A walk through designed changes to a minibinder for a DUF4279 domain protein

The target is a DUF4279 domain-containing protein from Actinomycetota, and the sequence shown may be only one domain of it.

Target sequence: MFDPGEIDSGRPWAQASLRIASEIMSAEAISDLLGLKPSNQRTSDGDPPFVVWMLESGLAPSAAVEDHLYILMERLNTAGPALSRLCETSTVEIWLSLSAGDRHRSAVLSHRVLGELGRLGIDLVLDAYPSGKH

The binder is a minibinder of 74 residues, and the design that served as the first reference was this one.

Starting binder sequence: SYKEVRHFKIVPTEKSNPDVVNRAIKFILDTQVETVKKDPDITGGIKVDVDKLRAIPGIEVEEKEDYIIVYIIQ

Predicted structure:
Amino acid sequence: MFDPGEIDSGRPWAQASLRIASEIMSAEAISDLLGLKPSNQRTSDGDPPFVVWMLESGLAPSAAVEDHLYILMERLNTAGPALSRLCETSTVEIWLSLSAGDRHRSAVLSHRVLGELGRLGIDLVLDAYPSGKH
Amino acid sequence: SYKEVRHFKIVPTEKSNPDVVNRAIKFILDTQVETVKKDPDITGGIKVDVDKLRAIPGIEVEEKEDYIIVYIIQ
Repeated sequence: MFDPGEIDSGRPWAQASLRIASEIMSAEAISDLLGLKPSNQRTSDGDPPFVVWMLESGLAPSAAVEDHLYILMERLNTAGPALSRLCETSTVEIWLSLSAGDRHRSAVLSHRVLGELGRLGIDLVLDAYPSGKH
Repeated sequence: SYKEVRHFKIVPTEKSNPDVVNRAIKFILDTQVETVKKDPDITGGIKVDVDKLRAIPGIEVEEKEDYIIVYIIQ
């Protein structure tokens, strides 16, 4: 039985998600504006508190980094105006969690993905795990 | 000196050079591999040589307590 929490530290893995953090908007309002349902949502303990809305790529951890980002960009293909409005009131980021494991891993992002991030004003957060566990 | 962090915020612009962004990403991944080689049981973050990161052409680096911001200026 495979346990996601016990990923072998010797294997590379990646996960990617769109993360929206907002002191103003509810998770429901974010979902309605984007026309998308989140994979996860929560209210953070910040001061002031803020909502975190997350949409995962849905791909396996073994999928290439570029594929994780590409599928997220495709889901956001028609959401440009909504994302622009969200950036005015909220922090909109792509989170890329990754581990190289104990082997060298290459992650090269295309002009297309990087151009879309820049055009939409979306920052990229690398969550660089030192081991295969997450 | 080294800084132990796990999060790197990469801040591109509309005109950011993809080669610069990919160079920063490669540096971070290479640092991850080297960190694990030197300390296989590490659980906190990766040990970043910030001076070497700052030496990458086309970026500027801002250190925060728990993360690093990488501005793409080319």

Every effect described here comes from how a structure prediction model rated the interface, so structures and outcomes alike are computed, not measured. Each design was compared with the reference, meaning the best design so far.

The first design carried two changes, F8I on strand 2 of the binder and L29F on its first helix. In terms of binding the target, the pair presumably makes the binder inferior to the reference. Phe8 had paired its backbone with target Leu126 and rested its ring on target Ala128. Ile8 kept the backbone pairing but lost the contact with Ala128. Phe29 still covered target Leu98 and Ala107, just as Leu29 had. One possible reason for the drop is that an aromatic ring suits position 8 better than a branched aliphatic chain, though the two changes were not separated. The reference stayed as it was.

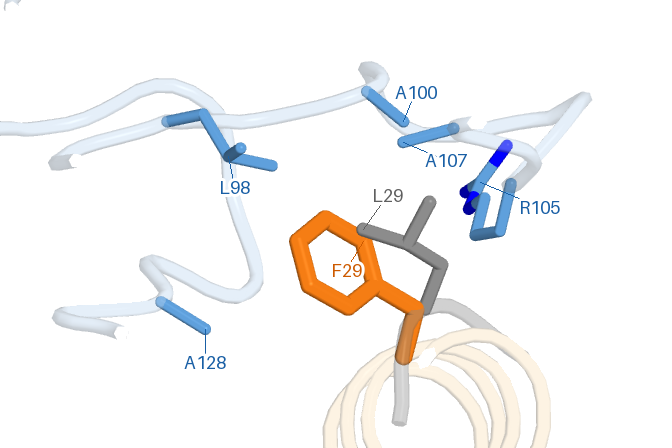
Close-up of L29F near target residues Leu98, Ala100, Arg105, Ala107 and Ala128, with the old side chain in gray, the new one in orange and the target's residues in blue. Only one of the repeated predictions is pictured each time, with dashes for its possible hydrogen bonds; some don't hold up in repeat predictions, and the text doesn't count them.

Next came F8R, again on strand 2, together with T13D in the loop that follows it. Bearing these substitutions, the binder is predicted to bind the target much less strongly. Arg8 held on to the backbone hydrogen bond with target Leu126, but the ring's contact with Ala128 was gone. Position 13 merely grazed target Gly118 both before and after. A likely factor is that a charged chain replaced a greasy ring beside nonpolar target residues. The reference did not change.

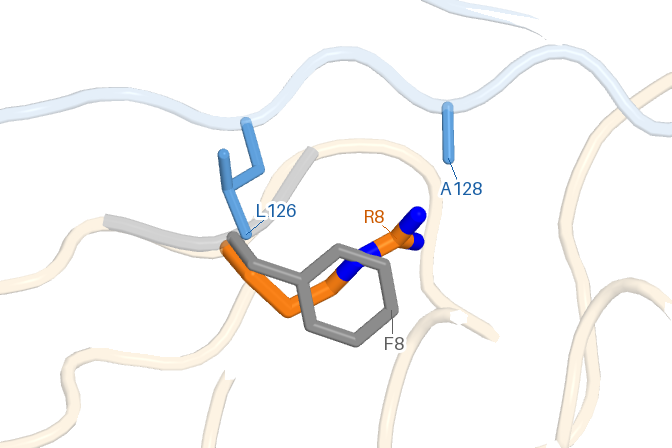
Close-up of F8R, with target residues Leu126 and Ala128.

The third design combined I10P, in the middle of strand 2, with N22R on helix 1. Taken together, the two appear to disfavor binding strongly. In the reference, Ile10 formed backbone hydrogen bonds with target Leu124 and nestled its side chain against Leu124 and Leu126. The side chain of Asn22 bonded to the backbone of target Leu109. The model could not place this variant against the target with any confidence, so there are no new contacts to compare. Proline has no backbone N-H to offer a neighboring strand, which may be part of the problem, but N22R could have contributed too. The reference was kept.

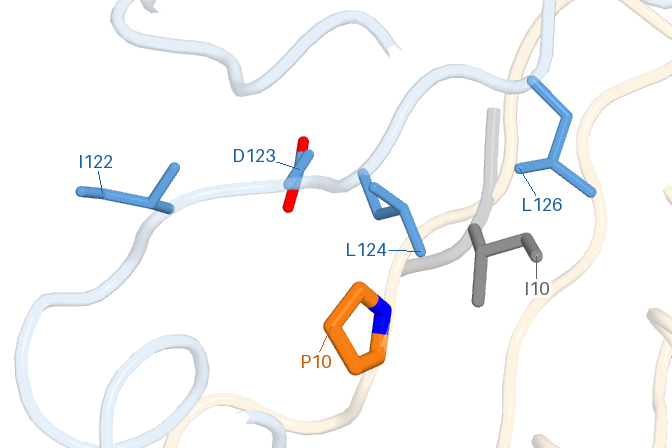
Close-up of I10P, laid onto the earlier design's pose, with target residues Ile122, Asp123, Leu124 and Leu126.

H7R on strand 2 was then paired with V36I, near the end of helix 1. It seems that this variant binds the target about as strongly as the reference, according to the model. His7 had lain against target Trp95 and Asp127 and hydrogen-bonded to Asp127. Arg7 stayed on Trp95, reached Val125 as well, and formed a salt bridge with Asp127. Ile36 touched target Pro130 as Val36 had. Arginine can plausibly stand in for histidine here because it too can engage both an aromatic ring and an acid. Neither change was carried forward.

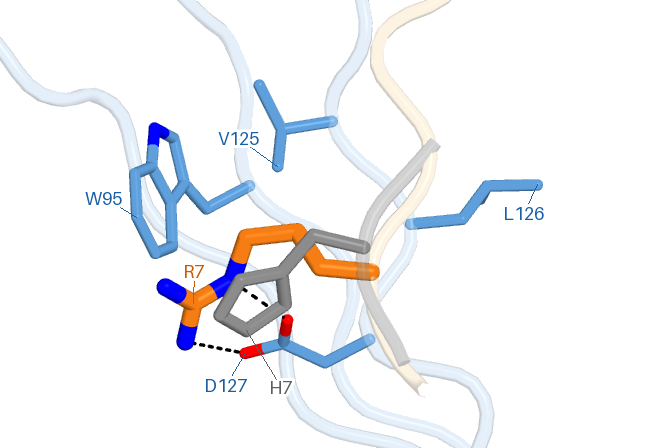
Close-up of H7R, with target residues Trp95, Val125, Leu126 and Asp127.

I56L was a single change in a loop of the binder away from the target. What it produces, where the target is concerned, is tighter binding, by the model's estimate. Neither Ile56 nor Leu56 had a steady contact with the target, so the interface contacts do not explain the gain. An indirect effect through the binder's own packing is possible, but nothing here demonstrates it. I56L was carried forward, and the design bearing it became the reference.

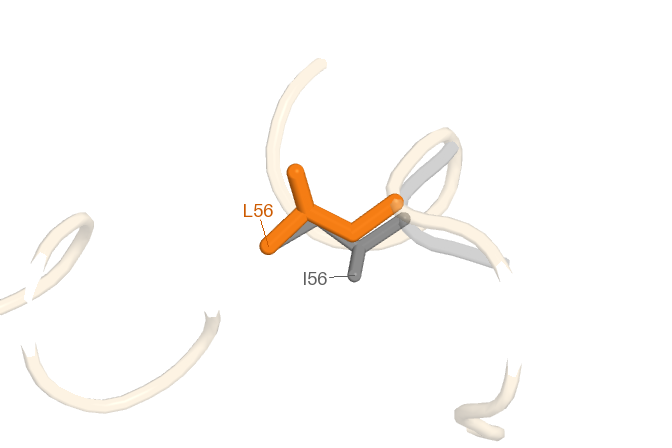
Close-up of I56L, where no target residue lies close enough to be drawn.

The following design held V11R, at the end of strand 2, and I42L, in the loop after helix 1. Its computed interface with the target: likely equal to that of the reference. Val11 had leaned on target Asp123; Arg11 did the same and added a salt bridge to it. Leu42, meanwhile, kept only a faint touch on target Pro130, where Ile42 had rested firmly. The new charge pair may have added little, or the weaker contact at position 42 may have offset it. The reference stayed in place.

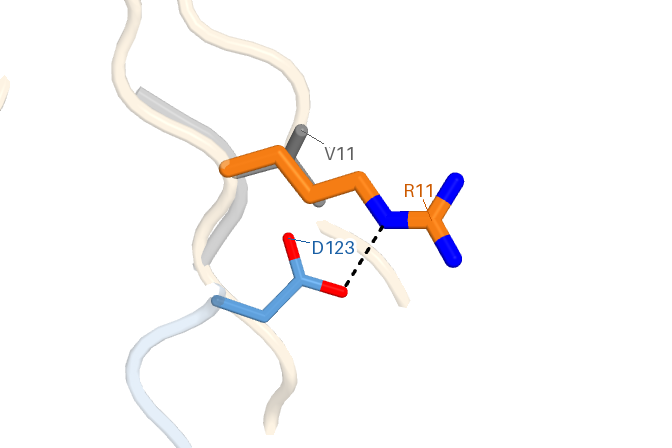
Close-up of V11R, with target residue Asp123.

V21L, on the target-facing side of helix 1, was tried alone. In terms of binding the target, it presumably makes the binder far inferior to the reference. Both Val21 and Leu21 sat against target Leu114, so the local contact survived. The losses were elsewhere: Arg6 came off target Asp127, Lys9 off Val125 and Val11 off Asp123. Leucine is the larger residue, and the extra bulk may have shifted the binder slightly, weakening contacts along strand 2. Val21 was retained.

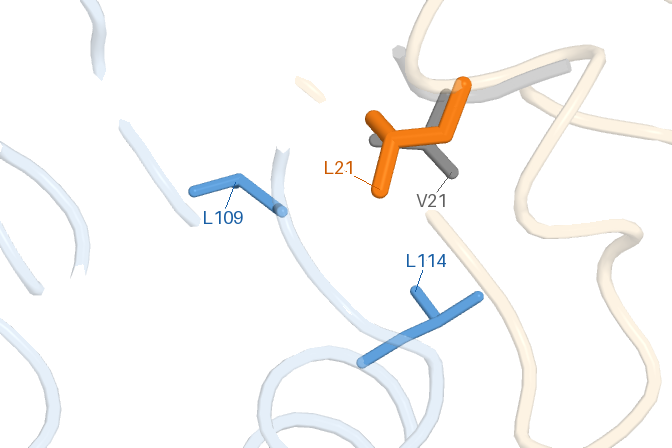
Close-up of V21L, with target residues Leu109 and Leu114.

I10L returned to the middle of strand 2. Bearing this substitution, the binder is predicted to bind the target with unchanged strength. Leu10 preserved the backbone hydrogen bonds with target Leu124 and sat against both Leu124 and Leu126. That is reasonable for two aliphatic side chains of equal size in a greasy pocket. The reference kept its isoleucine.

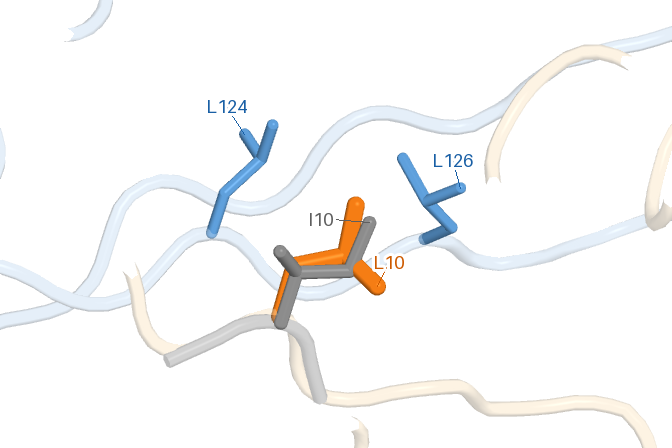
Close-up of I10L, with target residues Leu124 and Leu126.

Two changes on helix 1 came together in the next design, Q32M and V36A. Taken as a pair, they appear to favor binding in the model. The side chain of Gln32 had hydrogen-bonded to the backbone of target Leu98, Ala100 and Tyr129. Met32 gave up those bonds and instead spread over Leu98, Ser99, Ala100, Ala128, Tyr129 and Pro130. Ala36 still touched Pro130, now joined there by the binder's Thr35, and the side chain of Arg6 gained a hydrogen bond to the backbone of target Ala128. Phe8 lost its contact with that same alanine. The broader nonpolar contact of methionine is a plausible source of the gain, though V36A may share in it. Both changes entered the new reference.

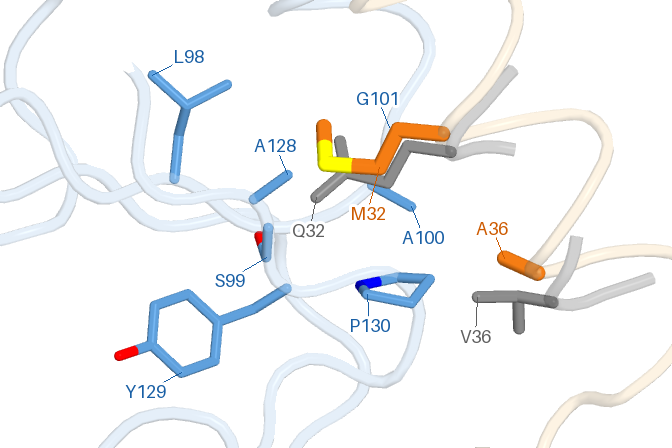
Close-up of Q32M and V36A, with target residues Leu98, Ser99, Ala100, Gly101, Ala128, Tyr129 and Pro130.

F8Y put a hydroxyl on the ring at position 8. It seems that this variant binds the target about as strongly as the reference, in the model's view. Tyr8 kept the backbone hydrogen bond with target Leu126, although its side chain no longer rested on that residue. Tyrosine keeps the aromatic ring, which may be why it was tolerated. The reference was left alone.

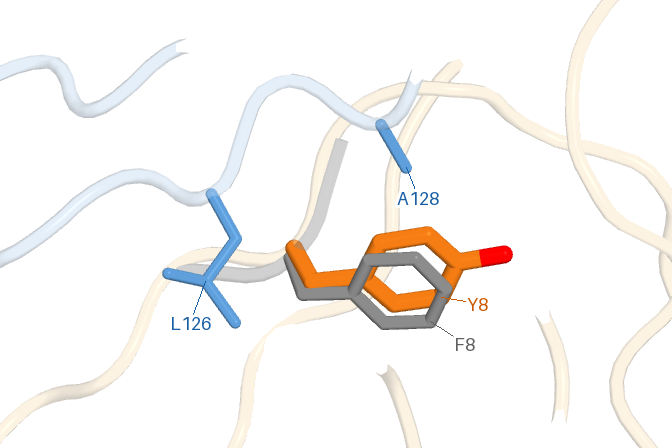
Close-up of F8Y, with target residues Leu126 and Ala128.

R6W, in the loop just before strand 2, was combined with A36W on helix 1. What the pair produces, where the target is concerned, is much weaker predicted binding. Arg6 had lain along target Asp127, Ala128 and Tyr129 and hydrogen-bonded to Ala128 through both backbone and side chain. Trp6 only grazed Asp127. Trp36 stayed on target Pro130, but Met32 and Thr35 both left that proline, and His7 lost its hydrogen bond to Asp127. A new salt bridge from the binder's Glu34 to target Arg105 did not make up for this. Replacing a positive charge beside an acid with a bulky neutral ring may explain part of the loss, but the two changes cannot be told apart. Neither was kept.

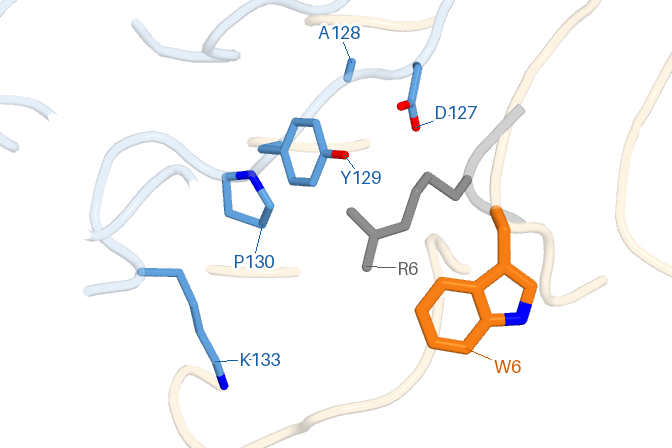
Close-up of R6W, with target residues Asp127, Ala128, Tyr129, Pro130 and Lys133.

H7G removed the side chain at position 7 altogether. Its computed interface with the target: likely far worse than that of the reference. His7 had covered target Trp95 and hydrogen-bonded to Asp127, and Gly7 managed only light touches on Leu126 and Ala128. Neighboring Arg6 also lost its contacts with Asp127 and Ala128. Glycine has no side chain to engage either the tryptophan or the acid, which is the probable reason. His7 stayed.

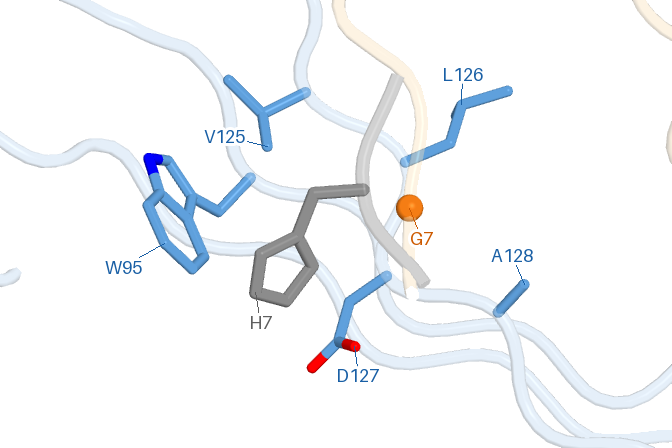
Close-up of H7G, with target residues Trp95, Val125, Leu126, Asp127 and Ala128.

I10A on strand 2 came with D30E on helix 1. In terms of binding the target, the two presumably make the binder far inferior to the reference. Ala10 still formed the backbone hydrogen bonds with target Leu124, but its short side chain no longer rested on Leu124 or Leu126. Position 30 brushed target Arg105 before and after, with an acid in both cases. The lost nonpolar contact at position 10 is the likelier cause, though D30E was not tested by itself. The reference was unchanged.

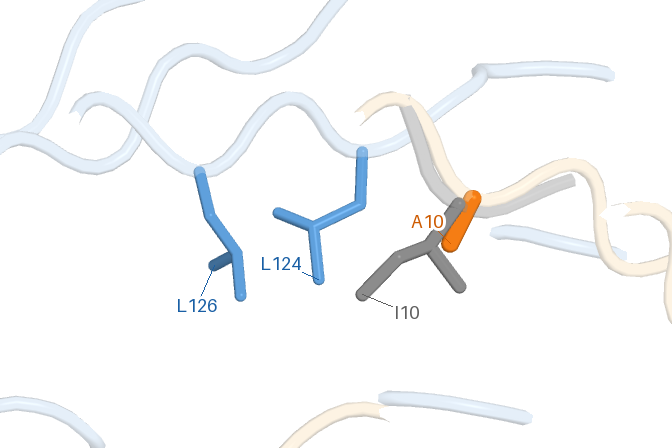
Close-up of I10A, with target residues Leu124 and Leu126.

I42A trimmed the loop residue near target Pro130. Bearing this substitution, the binder is predicted to bind the target with unchanged strength. Ala42 remained against Pro130 and its backbone still hydrogen-bonded to target Ser131. A smaller nonpolar residue seems to be enough at this spot. Ile42 remained in the reference.

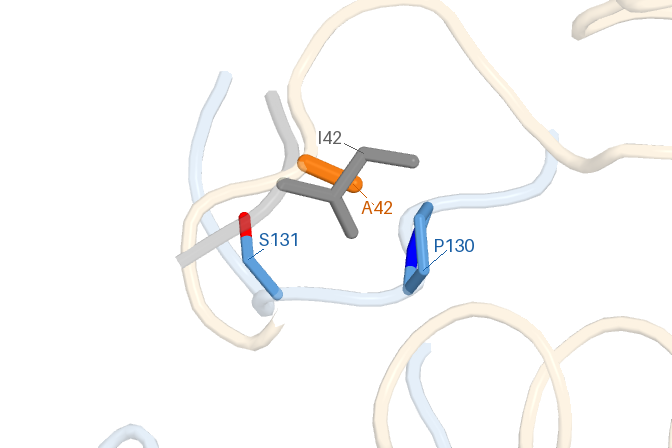
Close-up of I42A, with target residues Pro130 and Ser131.

N22D and I25A sit one turn apart on helix 1 and were tried together. As a pair, they appear to disfavor binding strongly in the model. The side chain of Asn22 had bonded to the backbone of target Leu109, with Val108 alongside. Asp22 moved over to His111, bonding to its backbone instead. Ile25 had rested on Leu109 and Leu126, while Ala25 reached only Leu109. A lost nonpolar contact and a new negative charge could each have contributed, and this design does not separate them. Neither change was adopted.

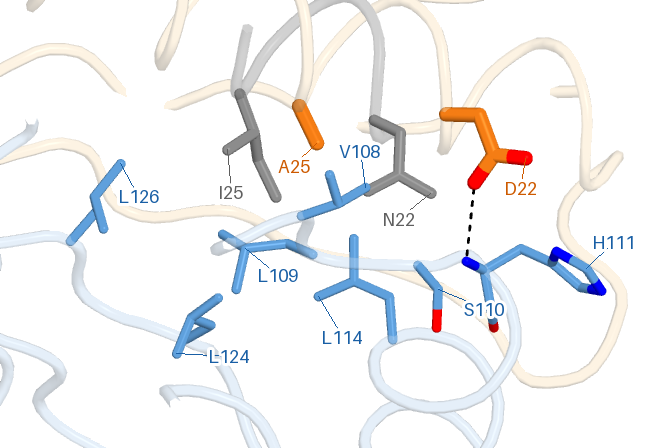
Close-up of N22D and I25A, with target residues Val108, Leu109, Ser110, His111, Leu114, Leu124 and Leu126.

P12M changed the loop between strand 2 and helix 1. It seems that this variant binds the target more strongly than the reference, as modelled. Pro12 had only skimmed target Leu117, Gly118, Ile122 and Asp123. Met12 settled against Leu114 and Leu117, and the binder's Glu14 gained a backbone hydrogen bond with Gly118. A longer nonpolar side chain reaching two leucines fits the improvement. P12M was carried forward into a new reference.

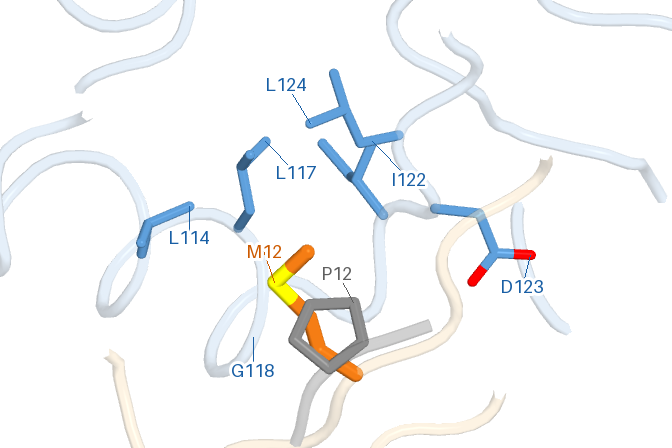
Close-up of P12M, with target residues Leu114, Leu117, Gly118, Ile122, Asp123 and Leu124.

I28L exchanged one aliphatic residue for another on helix 1. What it produces, where the target is concerned, is unaltered binding, by prediction. Leu28 lay against target Leu126 as Ile28 had. Leu29 picked up a contact with target Arg105, Ile25 lost its contact with Leu126, and the binder's Lys26 came near the like-charged Arg105. With size and polarity matched, little difference would be expected. Ile28 stayed.

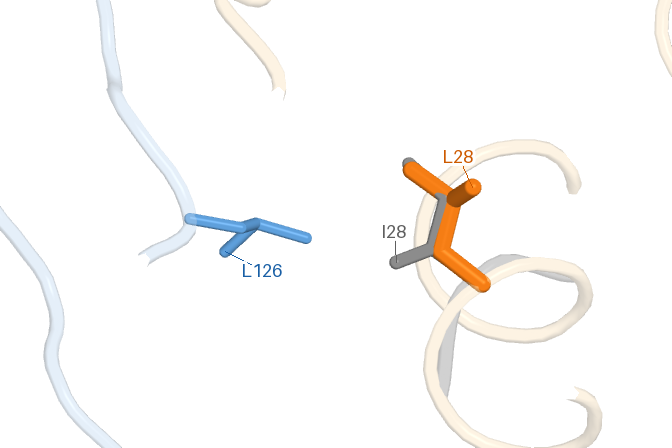
Close-up of I28L, with target residue Leu126.

That leaves the P12M design as the overall best. It differs from the starting design by I56L, Q32M, V36A and P12M, and it is predicted to bind far better than the start, with a confidently modelled interface.

Final binder sequence: SYKEVRHFKIVMTEKSNPDVVNRAIKFILDTMVETAKKDPDITGGIKVDVDKLRALPGIEVEEKEDYIIVYIIQ

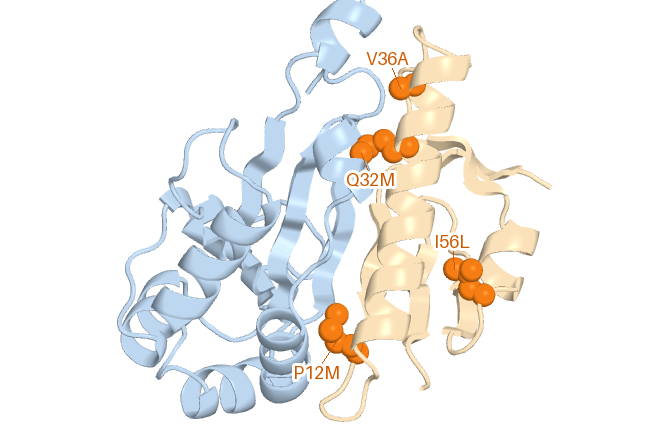
The whole final complex, with the target in pale blue, the binder in pale orange and the side chains that differ from the start shown as orange spheres.

What does this target want from a binder? The predictions favor a strand that pairs with the target's edge around Leu124 to Ala128, and a helix that lays nonpolar side chains over the neighboring surface.

On the strand, position 10 needs a full-sized aliphatic residue against target Leu124 and Leu126. Isoleucine and leucine scored alike, while the designs with alanine or proline did much worse, each alongside a second change. Position 8 seems to want an aromatic ring: tyrosine matched phenylalanine, whereas isoleucine and arginine appeared in weaker designs, again with partners. Position 7 needs a side chain that can meet both Trp95 and Asp127. Histidine does so and arginine seems able to, but glycine cannot. Arg6 is probably worth keeping beside Asp127, though its replacement was tested only together with A36W.

In the loop, a long nonpolar residue at position 12 is favored, as methionine there reaches Leu114 and Leu117. On the helix, position 21 prefers valine to the larger leucine, and position 28 accepts either isoleucine or leucine. Methionine at position 32 looks well suited to the surface from Leu98 to Ala100 and from Ala128 to Pro130, with the caveat that it arrived with V36A. Asn22 and Ile25 are best left alone until their changes are tested singly.

Some places are forgiving. Position 42 tolerated alanine, and an added positive charge at position 11 brought no clear benefit despite its salt bridge with Asp123. I56L is a reminder that a residue far from the target can matter to the prediction for reasons the contacts do not show. The main things to avoid are cutting back the nonpolar side chain at position 10, removing the side chain at position 7, and adding bulk at position 21.